# Fitting a helical minibinder to an ECF sigma factor

A protein surface that mixes oily and charged side chains sets a binder two tasks. It must cover the nonpolar atoms closely enough to exclude water, and it must do so without stranding a charge or pressing like charges together. Here that problem is posed by a largely helical site on an RNA polymerase sigma-70 factor of the ECF subfamily, from Pseudomonadota.

Target sequence: MPAPLPAPALIDSIYREHHGWLLGWFLRRLSGSSQAADLAHDTFVRLITSRELAQVREPRAFLRTLAHGVIVNHWRRADVERAWAEAVAAQPELLAPSPEERMIAVEMLCRIDAMLNTLSDKARKAFLLSQIDGRTYAEIALELGVSDRMVKKYMAQAMLQCLLLAQEP

Starting binder, 73 residues in three helices: DDDDEEYLLALLSIFMDFLIELLENNDEDAIRRFVRRFSGNDDDVDLEEAKSILIRILRILSSIYDDLAERRR

The predicted pose of the binder on its target:
Amino acid sequence: MPAPLPAPALIDSIYREHHGWLLGWFLRRLSGSSQAADLAHDTFVRLITSRELAQVREPRAFLRTLAHGVIVNHWRRADVERAWAEAVAAQPELLAPSPEERMIAVEMLCRIDAMLNTLSDKARKAFLLSQIDGRTYAEIALELGVSDRMVKKYMAQAMLQCLLLAQEP
Amino acid sequence: DDDDEEYLLALLSIFMDFLIELLENNDEDAIRRFVRRFSGNDDDVDLEEAKSILIRILRILSSIYDDLAERRR
Repeated sequence: MPAPLPAPALIDSIYREHHGWLLGWFLRRLSGSSQAADLAHDTFVRLITSRELAQVREPRAFLRTLAHGVIVNHWRRADVERAWAEAVAAQPELLAPSPEERMIAVEMLCRIDAMLNTLSDKARKAFLLSQIDGRTYAEIALELGVSDRMVKKYMAQAMLQCLLLAQEP
Repeated sequence: DDDDEEYLLALLSIFMDFLIELLENNDEDAIRRFVRRFSGNDDDVDLEEAKSILIRILRILSSIYDDLAERRR
């Protein structure tokens, strides 16, 4: 009979057995960054909140999958923050954002980046070609090597994600 | 590089469209929720202050967008 989730003893056992390994995994990929411990913690939070925890046969394999998601998200957020800071530095001092304005802007840019990355590569490219470059669906179909029907499908997927942004909890 | 700037332009465009729609709908609860959620302020947010913050963010985004778009041309 599978144990209900989360069982405190099960969680504690997994943490004690695998935390050191997971921290090492992050330290190697972040070149000893002080953020490694925070990301390892975030990975365990994802494990603890996972509905699949009781069914995991290979805890390290599952943790590695979660950790890959965590580190990819970390690098993407850092890239967004860096791009924002560089763009702001080029602006007149009158337009320098306050701490509150920066917090709002960076978080929303990170959410938009995350939304675009829920799309497949072709859906993301189709959306950007349409919205930024103003390409027709026929031109997009030709460039992506897909049918017009597929471009319409990709655009519908992207538009749905944009609507979900507007309805954020 | 050029691909990174084009991507940032896309992020800015989407964000500006979102802010414009939020402000034009003038939904008081939506505007307050947005600012409260991302500012870390748990107290009631004055509506005019919230609008002022979003309008200023929009001006900053627009200025950055124009600079980046001009450099690509």

All structures and all changes in binding described here are computed predictions, and none has been checked by experiment. Each variant is compared with the parent sequence, meaning the best design up to that point. Residue numbers up to 73 refer to the binder, and every higher number refers to the target.

## 1. p.Ala10Leu

Ala10, in binder helix 1, touches only target Ile132. Replacing it with leucine is predicted to stabilize the complex, and this variant becomes the parent sequence.

Leu10 keeps Ile132 and also reaches target Leu116, Phe127, Leu128 and Gln131. Nearby, binder Glu6 gains contact with Leu128, while Tyr7 packs less against Asp113. The larger side chain probably fills a mostly hydrophobic hollow that a methyl group leaves open.

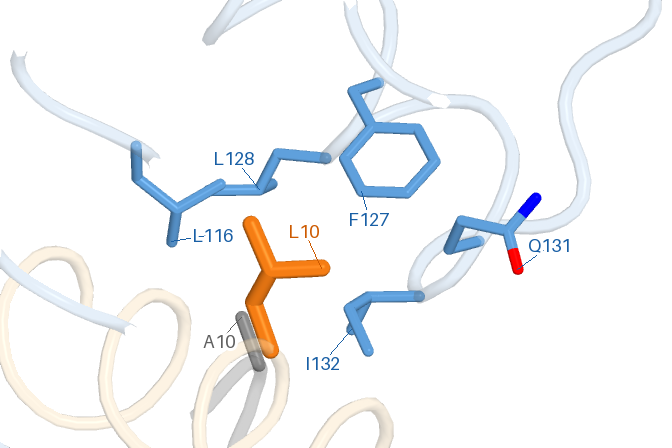
The p.Ala10Leu site with target Leu116, Phe127, Leu128, Gln131 and Ile132, showing the old side chain in gray, the new one in orange and target residues in blue. The close-ups each come from a single predicted structure, whose polar contacts are dashed; a bond that most other predictions lack is treated as absent in the text.

## 2. p.Phe38Tyr

Phe38, in helix 2, lies against target Ile104, Glu107 and Arg111. Adding a hydroxyl to its ring leaves the predicted stability essentially unchanged, so the parent sequence stays.

Tyr38 retains Ile104 and Glu107 but loses Arg111. The hydroxyl finds no hydrogen-bond partner on the target, which may explain why it brings no benefit.

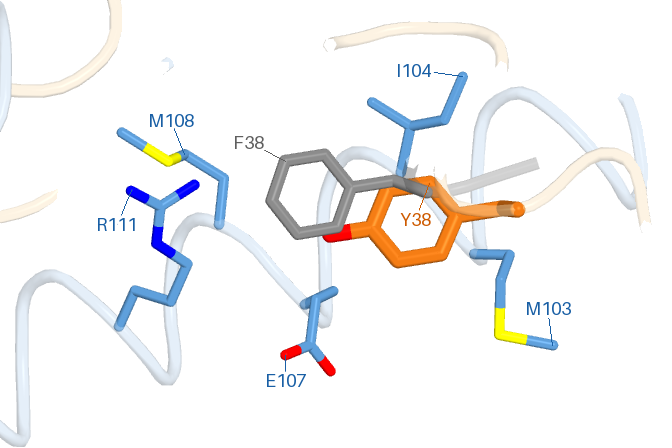
The p.Phe38Tyr substitution beside target Ile104, Glu107 and Arg111.

## 3. p.Leu9Met, p.Phe18Ile and p.Arg37Lys

In helix 1, Leu9 touches target Ile132, and Phe18 touches Met108 and Ala166. Arg37, in helix 2, sits near the like charge of target Arg111 and contacts Pro169, hydrogen-bonding to its backbone. Together the mutations have no appreciable predicted effect and are not kept.

Met9 and Lys37 reproduce the old contacts, while Ile18 exchanges Met108 for Leu165. Binder Phe38 picks up Met108, and Phe34 loses Ile104. The hydrophobic contact seems to be redistributed with little net gain.

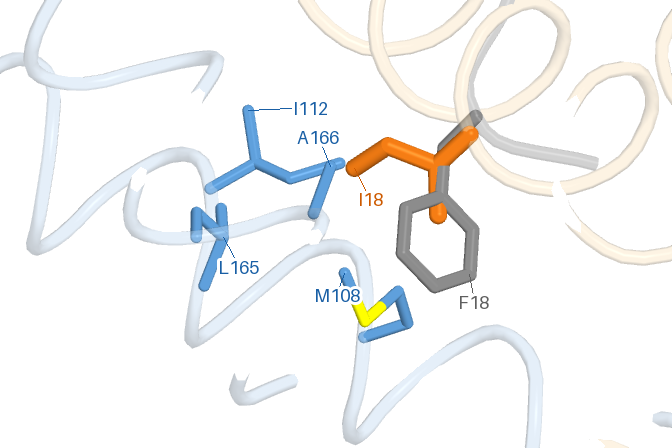
The p.Phe18Ile substitution among target Met108, Ile112, Leu165 and Ala166.

## 4. p.Glu6Pro, p.Leu10Ile and p.Arg56Gln

Glu6 touches target Leu128 and lies near the like-charged Asp133, while Leu10 occupies the hollow around Phe127. Arg56, in helix 3, forms a salt bridge with target Glu101 and hydrogen bonds to the backbone of Leu94 and Ala96. This combination is predicted to destabilize the complex and is discarded.

Pro6 still touches Leu128, but Ile10 no longer reaches Leu116 or Gln131. Gln56 rests against Glu101 without the salt bridge or the backbone bonds. Either loss could matter, as could proline's tendency to disturb a helix, and the effects cannot be separated.

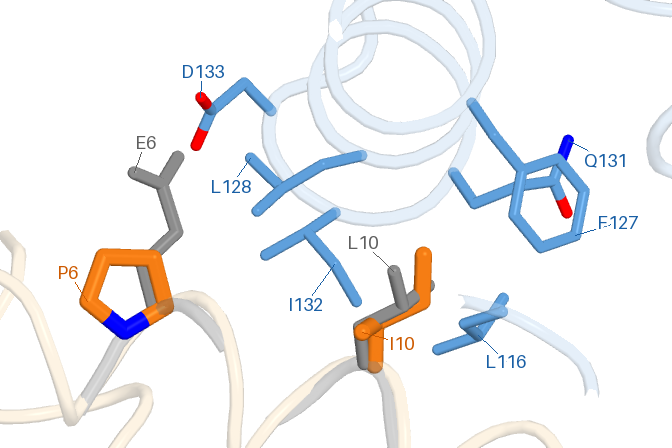
The p.Leu10Ile and p.Glu6Pro substitutions with target Leu116, Phe127, Leu128, Gln131, Ile132 and Asp133.

## 5. p.Ser39Lys

Ser39, in a binder loop, contacts target Glu100. With lysine here, the complex is predicted to be about as stable as before, and the parent sequence is retained.

Lys39 does form a salt bridge with Glu100, while binder Arg37 loses its packing with Pro169. An ion pair on a loop may gain little because water already solvates both charges well.

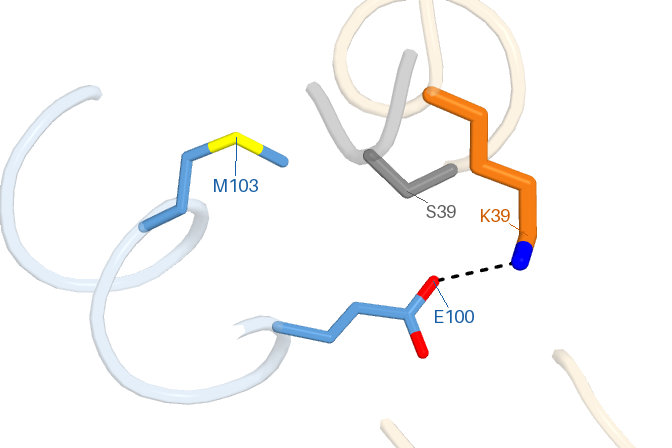
The p.Ser39Lys substitution near target Glu100 and Met103.

## 6. p.Ile57Val

Ile57, in helix 3, touches target Glu101 and Ile104. Shortening it by one carbon is predicted to be neutral, and the mutation is not adopted.

Val57 keeps only Glu101. The lost contact with Ile104 appears dispensable, perhaps because binder Phe34 and Phe38 also cover that residue.

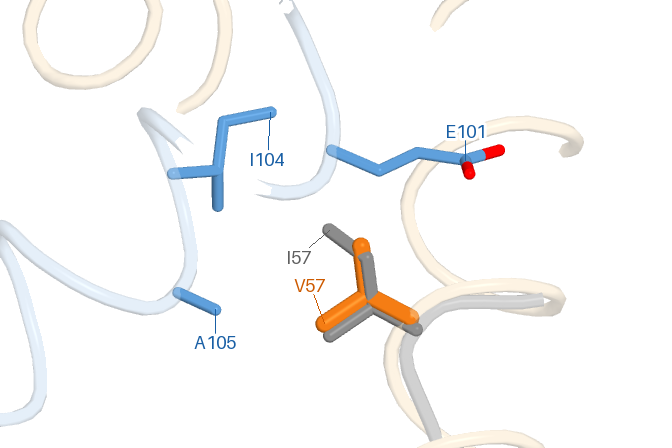
The p.Ile57Val substitution beside target Glu101, Ile104 and Ala105.

## 7. p.Tyr7Phe, p.Arg56Lys and p.Ile57Val

Tyr7, in helix 1, hydrogen-bonds to target Asp113 and Asn117 and leans on Leu116. Arg56 engages Glu101 and the backbone of Leu94 and Ala96, while Ile57 touches Glu101 and Ile104. The three mutations are predicted to destabilize the complex severely, and none is carried forward.

No reliable binding arrangement emerges, so the new contacts are unknown. Valine alone is tolerated at position 57, and lysine preserves the charge at 56. Suspicion therefore falls on the missing tyrosine hydroxyl, although this variant does not isolate it.

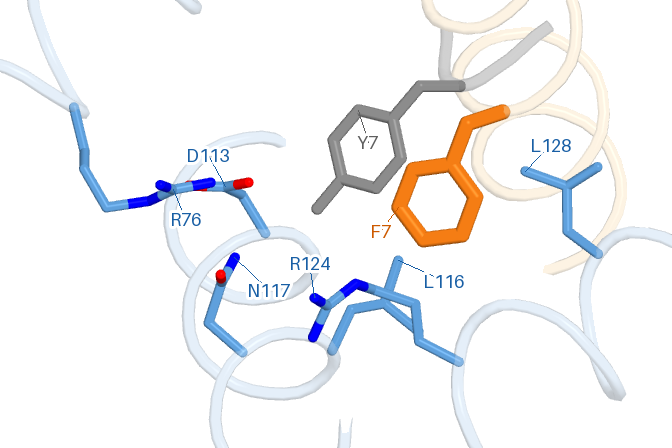
The p.Tyr7Phe substitution, overlaid on the parent's pose, with target Asp113, Leu116 and Asn117.

## 8. p.Arg72His

Arg72, near the end of helix 3, forms a salt bridge with target Asp133. Histidine makes little difference to the predicted stability, so arginine stays.

His72, shorter and mostly uncharged, scarcely reaches Asp133. This terminal salt bridge probably contributes little.

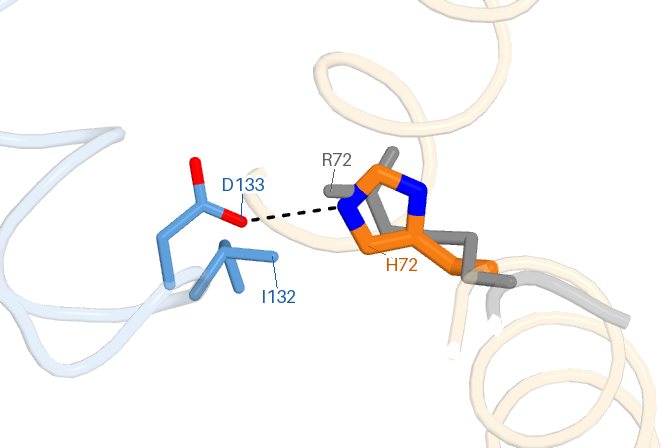
The p.Arg72His substitution near target Ile132 and Asp133.

## 9. p.Leu11Met

Leu11, in helix 1, rests against target Ile112 and Asp113. Methionine is predicted neither to stabilize nor to destabilize the complex noticeably, and the parent sequence stands.

Met11 touches the same residues. Elsewhere, binder Tyr7 regains packing with Asp113 and Arg37 loses it with Pro169. Two nonpolar side chains of similar volume seem to serve equally well here.

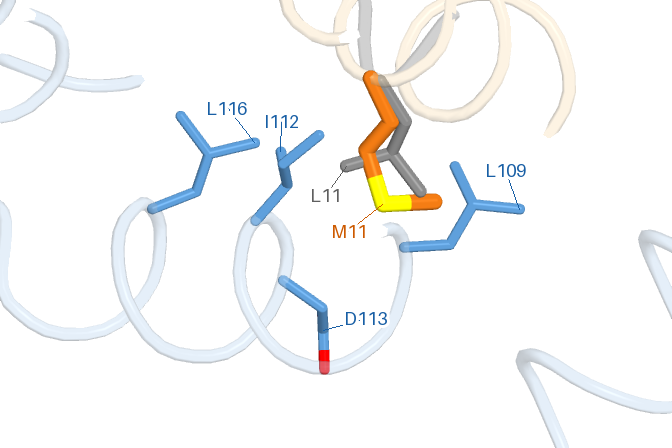
The p.Leu11Met substitution with target Leu109, Ile112, Asp113 and Leu116.

## 10. p.Leu9Ala, p.Arg37Gln and p.Phe38Leu

Leu9 touches target Ile132, Arg37 contacts Pro169 near Arg111, and Phe38 covers Ile104, Glu107 and Arg111. Predicted stability holds roughly steady when all three are replaced, and the variant is set aside.

Ala9 still reaches Ile132. Gln37 removes the like-charge pairing but all but loses Pro169, while Leu38 keeps the ring's partners and adds Met108. These positions appear permissive, though small gains and losses may cancel.

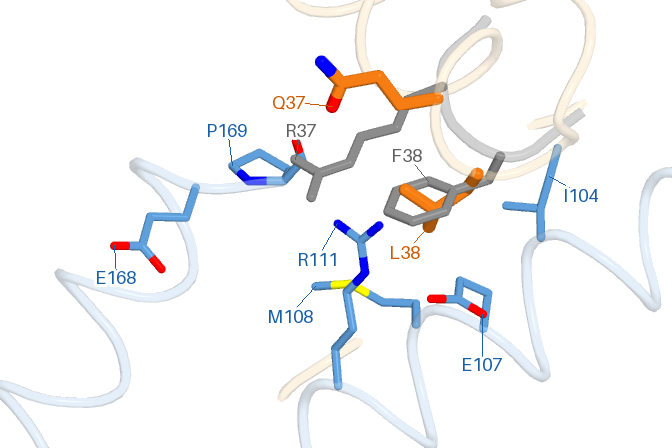
The p.Phe38Leu and p.Arg37Gln substitutions with target Ile104, Glu107, Met108, Arg111 and Pro169.

## 11. p.Ile14Asp, p.Arg37Tyr and p.Ile64Tyr

Ile14, in helix 1, nestles among target Ile112, Leu116, Phe127 and Cys162. Arg37 lies by Arg111 and Pro169, and Ile64, in helix 3, meets Trp84, Ala87 and Gln91. A large destabilization is predicted for this set, which is dropped.

The variant cannot be placed on the target with confidence. Forcing a carboxylate into the nonpolar surroundings of position 14 is a plausible cause, since it must shed water without gaining a countercharge. Either bulky tyrosine could also contribute.

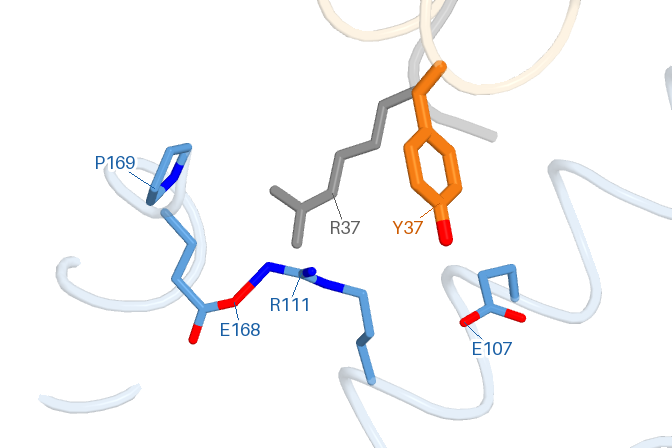
The p.Arg37Tyr substitution, overlaid on the parent's pose, near target Glu107, Arg111, Glu168 and Pro169.

## 12. p.Leu9Met, p.Phe34Ile and p.Arg37Lys

Leu9 contacts target Ile132, and Arg37 contacts Pro169 close to Arg111. Phe34, in helix 2, spans target Ile104 and Met108. The variant is predicted to destabilize the complex, so the parent sequence remains.

Met9 keeps Ile132, but Ile34 loses Ile104 and only grazes Met108. Lys37 loses Pro169 while staying near Arg111. Because Met9 and Lys37 also occur in the neutral variant 3, the loss of the Phe34 ring is the likeliest explanation, even though Phe38 gains contact with Met108.

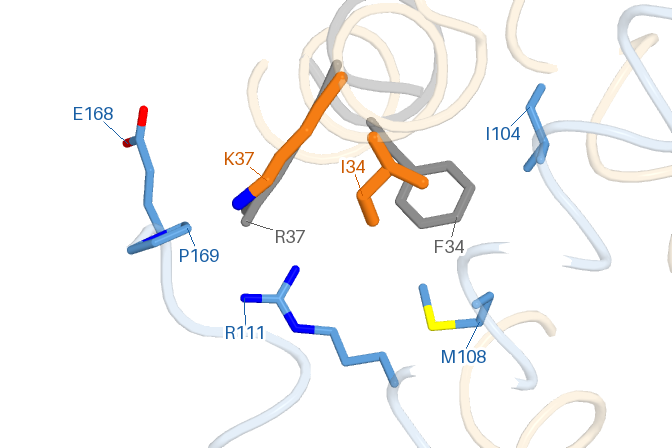
The p.Arg37Lys and p.Phe34Ile substitutions with target Ile104, Met108, Arg111 and Pro169.

## 13. p.Ile60Met

Ile60, in helix 3, lies against Leu95 and Pro97 in a target loop. Methionine produces no clear shift in predicted stability and is not retained.

Met60 keeps both contacts and extends to Glu101, but neighboring binder Arg56 loses its hydrogen bonds to the backbone of Leu94 and Ala96. The gain and the loss may offset each other.

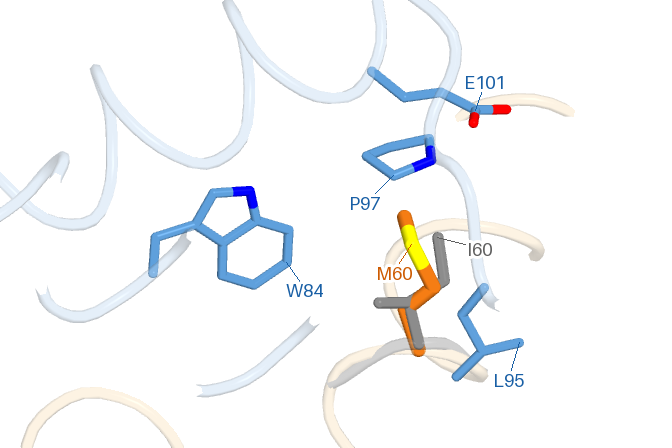
The p.Ile60Met substitution among target Trp84, Leu95, Pro97 and Glu101.

## 14. p.Glu6Lys, p.Leu8Phe and p.Asp67Arg

Glu6 touches target Leu128 and sits near the negative charge of Asp133. Leu8, also in helix 1, only brushes Ala83 and Ala87, and Asp67, in helix 3, hydrogen-bonds to Gln91. These mutations are predicted to stabilize the complex, and all three enter the parent sequence.

Lys6 turns the like-charge pairing into a salt bridge with Asp133 and lies along Leu128 and Ile132. Phe8 settles against Ala83, Trp84 and Ala87. Arg67 preserves a hydrogen bond to Gln91 and adds contact with Ala90. Better charge matching and fuller packing could both help, but no single mutation can be given the credit.

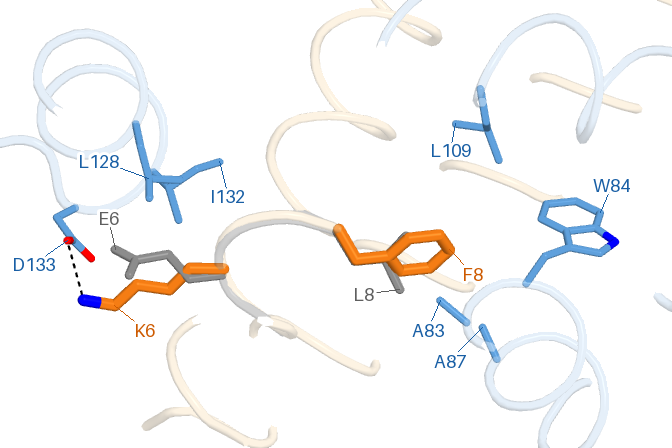
The p.Glu6Lys and p.Leu8Phe substitutions with target Ala83, Trp84, Ala87, Leu128, Ile132 and Asp133.

## 15. p.Ile14Tyr

In the new parent sequence, Ile14 contacts target Ile112, Met115, Leu116, Phe127 and Cys162. Introducing tyrosine is predicted to destabilize the complex, and isoleucine is kept.

Tyr14 gains Leu165 and a hydrogen bond to the backbone of Cys162, but loses Leu116. The long, rigid ring probably fits this pocket less well than a compact aliphatic group, and the new bond does not appear to compensate.

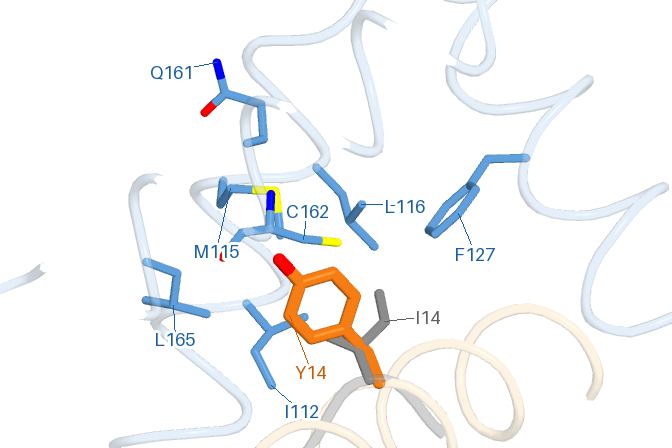
The p.Ile14Tyr substitution among target Ile112, Met115, Leu116, Phe127, Cys162 and Leu165.

## 16. p.Ile14Leu, p.Arg56Lys and p.Ile64Leu

Ile14 fills that same pocket, Arg56 engages target Glu101 and the backbone of Leu94 and Ala96, and Ile64 touches Trp84, Ala87 and Gln91. The predicted stability is much the same after these exchanges, so the parent sequence is unchanged.

Leu14 keeps its neighbors except Met115, and Leu64 adds Val88. Lys56 retains the salt bridge and the bond to Ala96, losing the one to Leu94. Conserving size and charge seems sufficient. The tolerance of Lys56 here also strengthens the inference that p.Tyr7Phe underlies the result of variant 7.

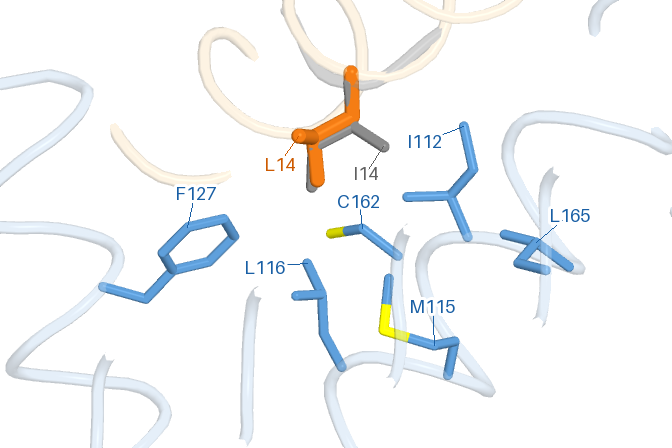
The p.Ile14Leu substitution among target Ile112, Met115, Leu116, Phe127 and Cys162.

## The resulting design and its interface

The best design overall is variant 14, which carries p.Glu6Lys, p.Leu8Phe, p.Ala10Leu and p.Asp67Arg. Its interface is modelled with confidence, and its complex is predicted to be far more stable than that of the starting binder.

Final binder sequence: DDDDEKYFLLLLSIFMDFLIELLENNDEDAIRRFVRRFSGNDDDVDLEEAKSILIRILRILSSIYDRLAERRR

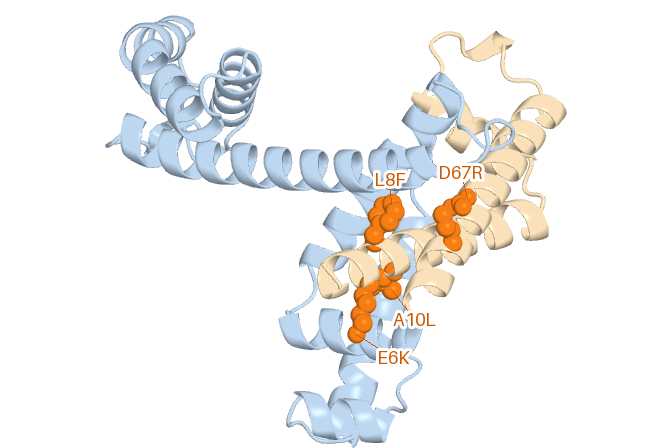
The whole final complex, with the target in pale blue, the binder in pale orange and the side chains that differ from the start as orange spheres.

The predictions favor a binder whose first helix closely fills the target's hydrophobic surface. They support leucine at position 10, facing Leu116, Phe127 and Ile132, and a compact aliphatic residue at 14. Leu11, Phe15 and Phe18 continue that face across target Ile112 and Met108, although Phe15 is never varied. Phenylalanine appears preferable at 34, over Ile104 and Met108, and nonpolar residues at 60 and 64 cover the target's Pro97 loop and Trp84.

Among polar contacts, the predictions favor keeping the Tyr7 hydroxyl for target Asp113 and Asn117, and a positive charge at 56 for Glu101, both inferred from combined mutations. Lys6, Phe8 and Arg67 are favored as a group. Positions 9, 37, 38, 39, 57 and 72 seem more forgiving, and adding or removing a peripheral salt bridge on its own has little predicted effect. The changes to avoid are tyrosine at position 14 and, less certainly, a charge in that pocket, a smaller side chain at 34, or the loss of the hydroxyl at 7.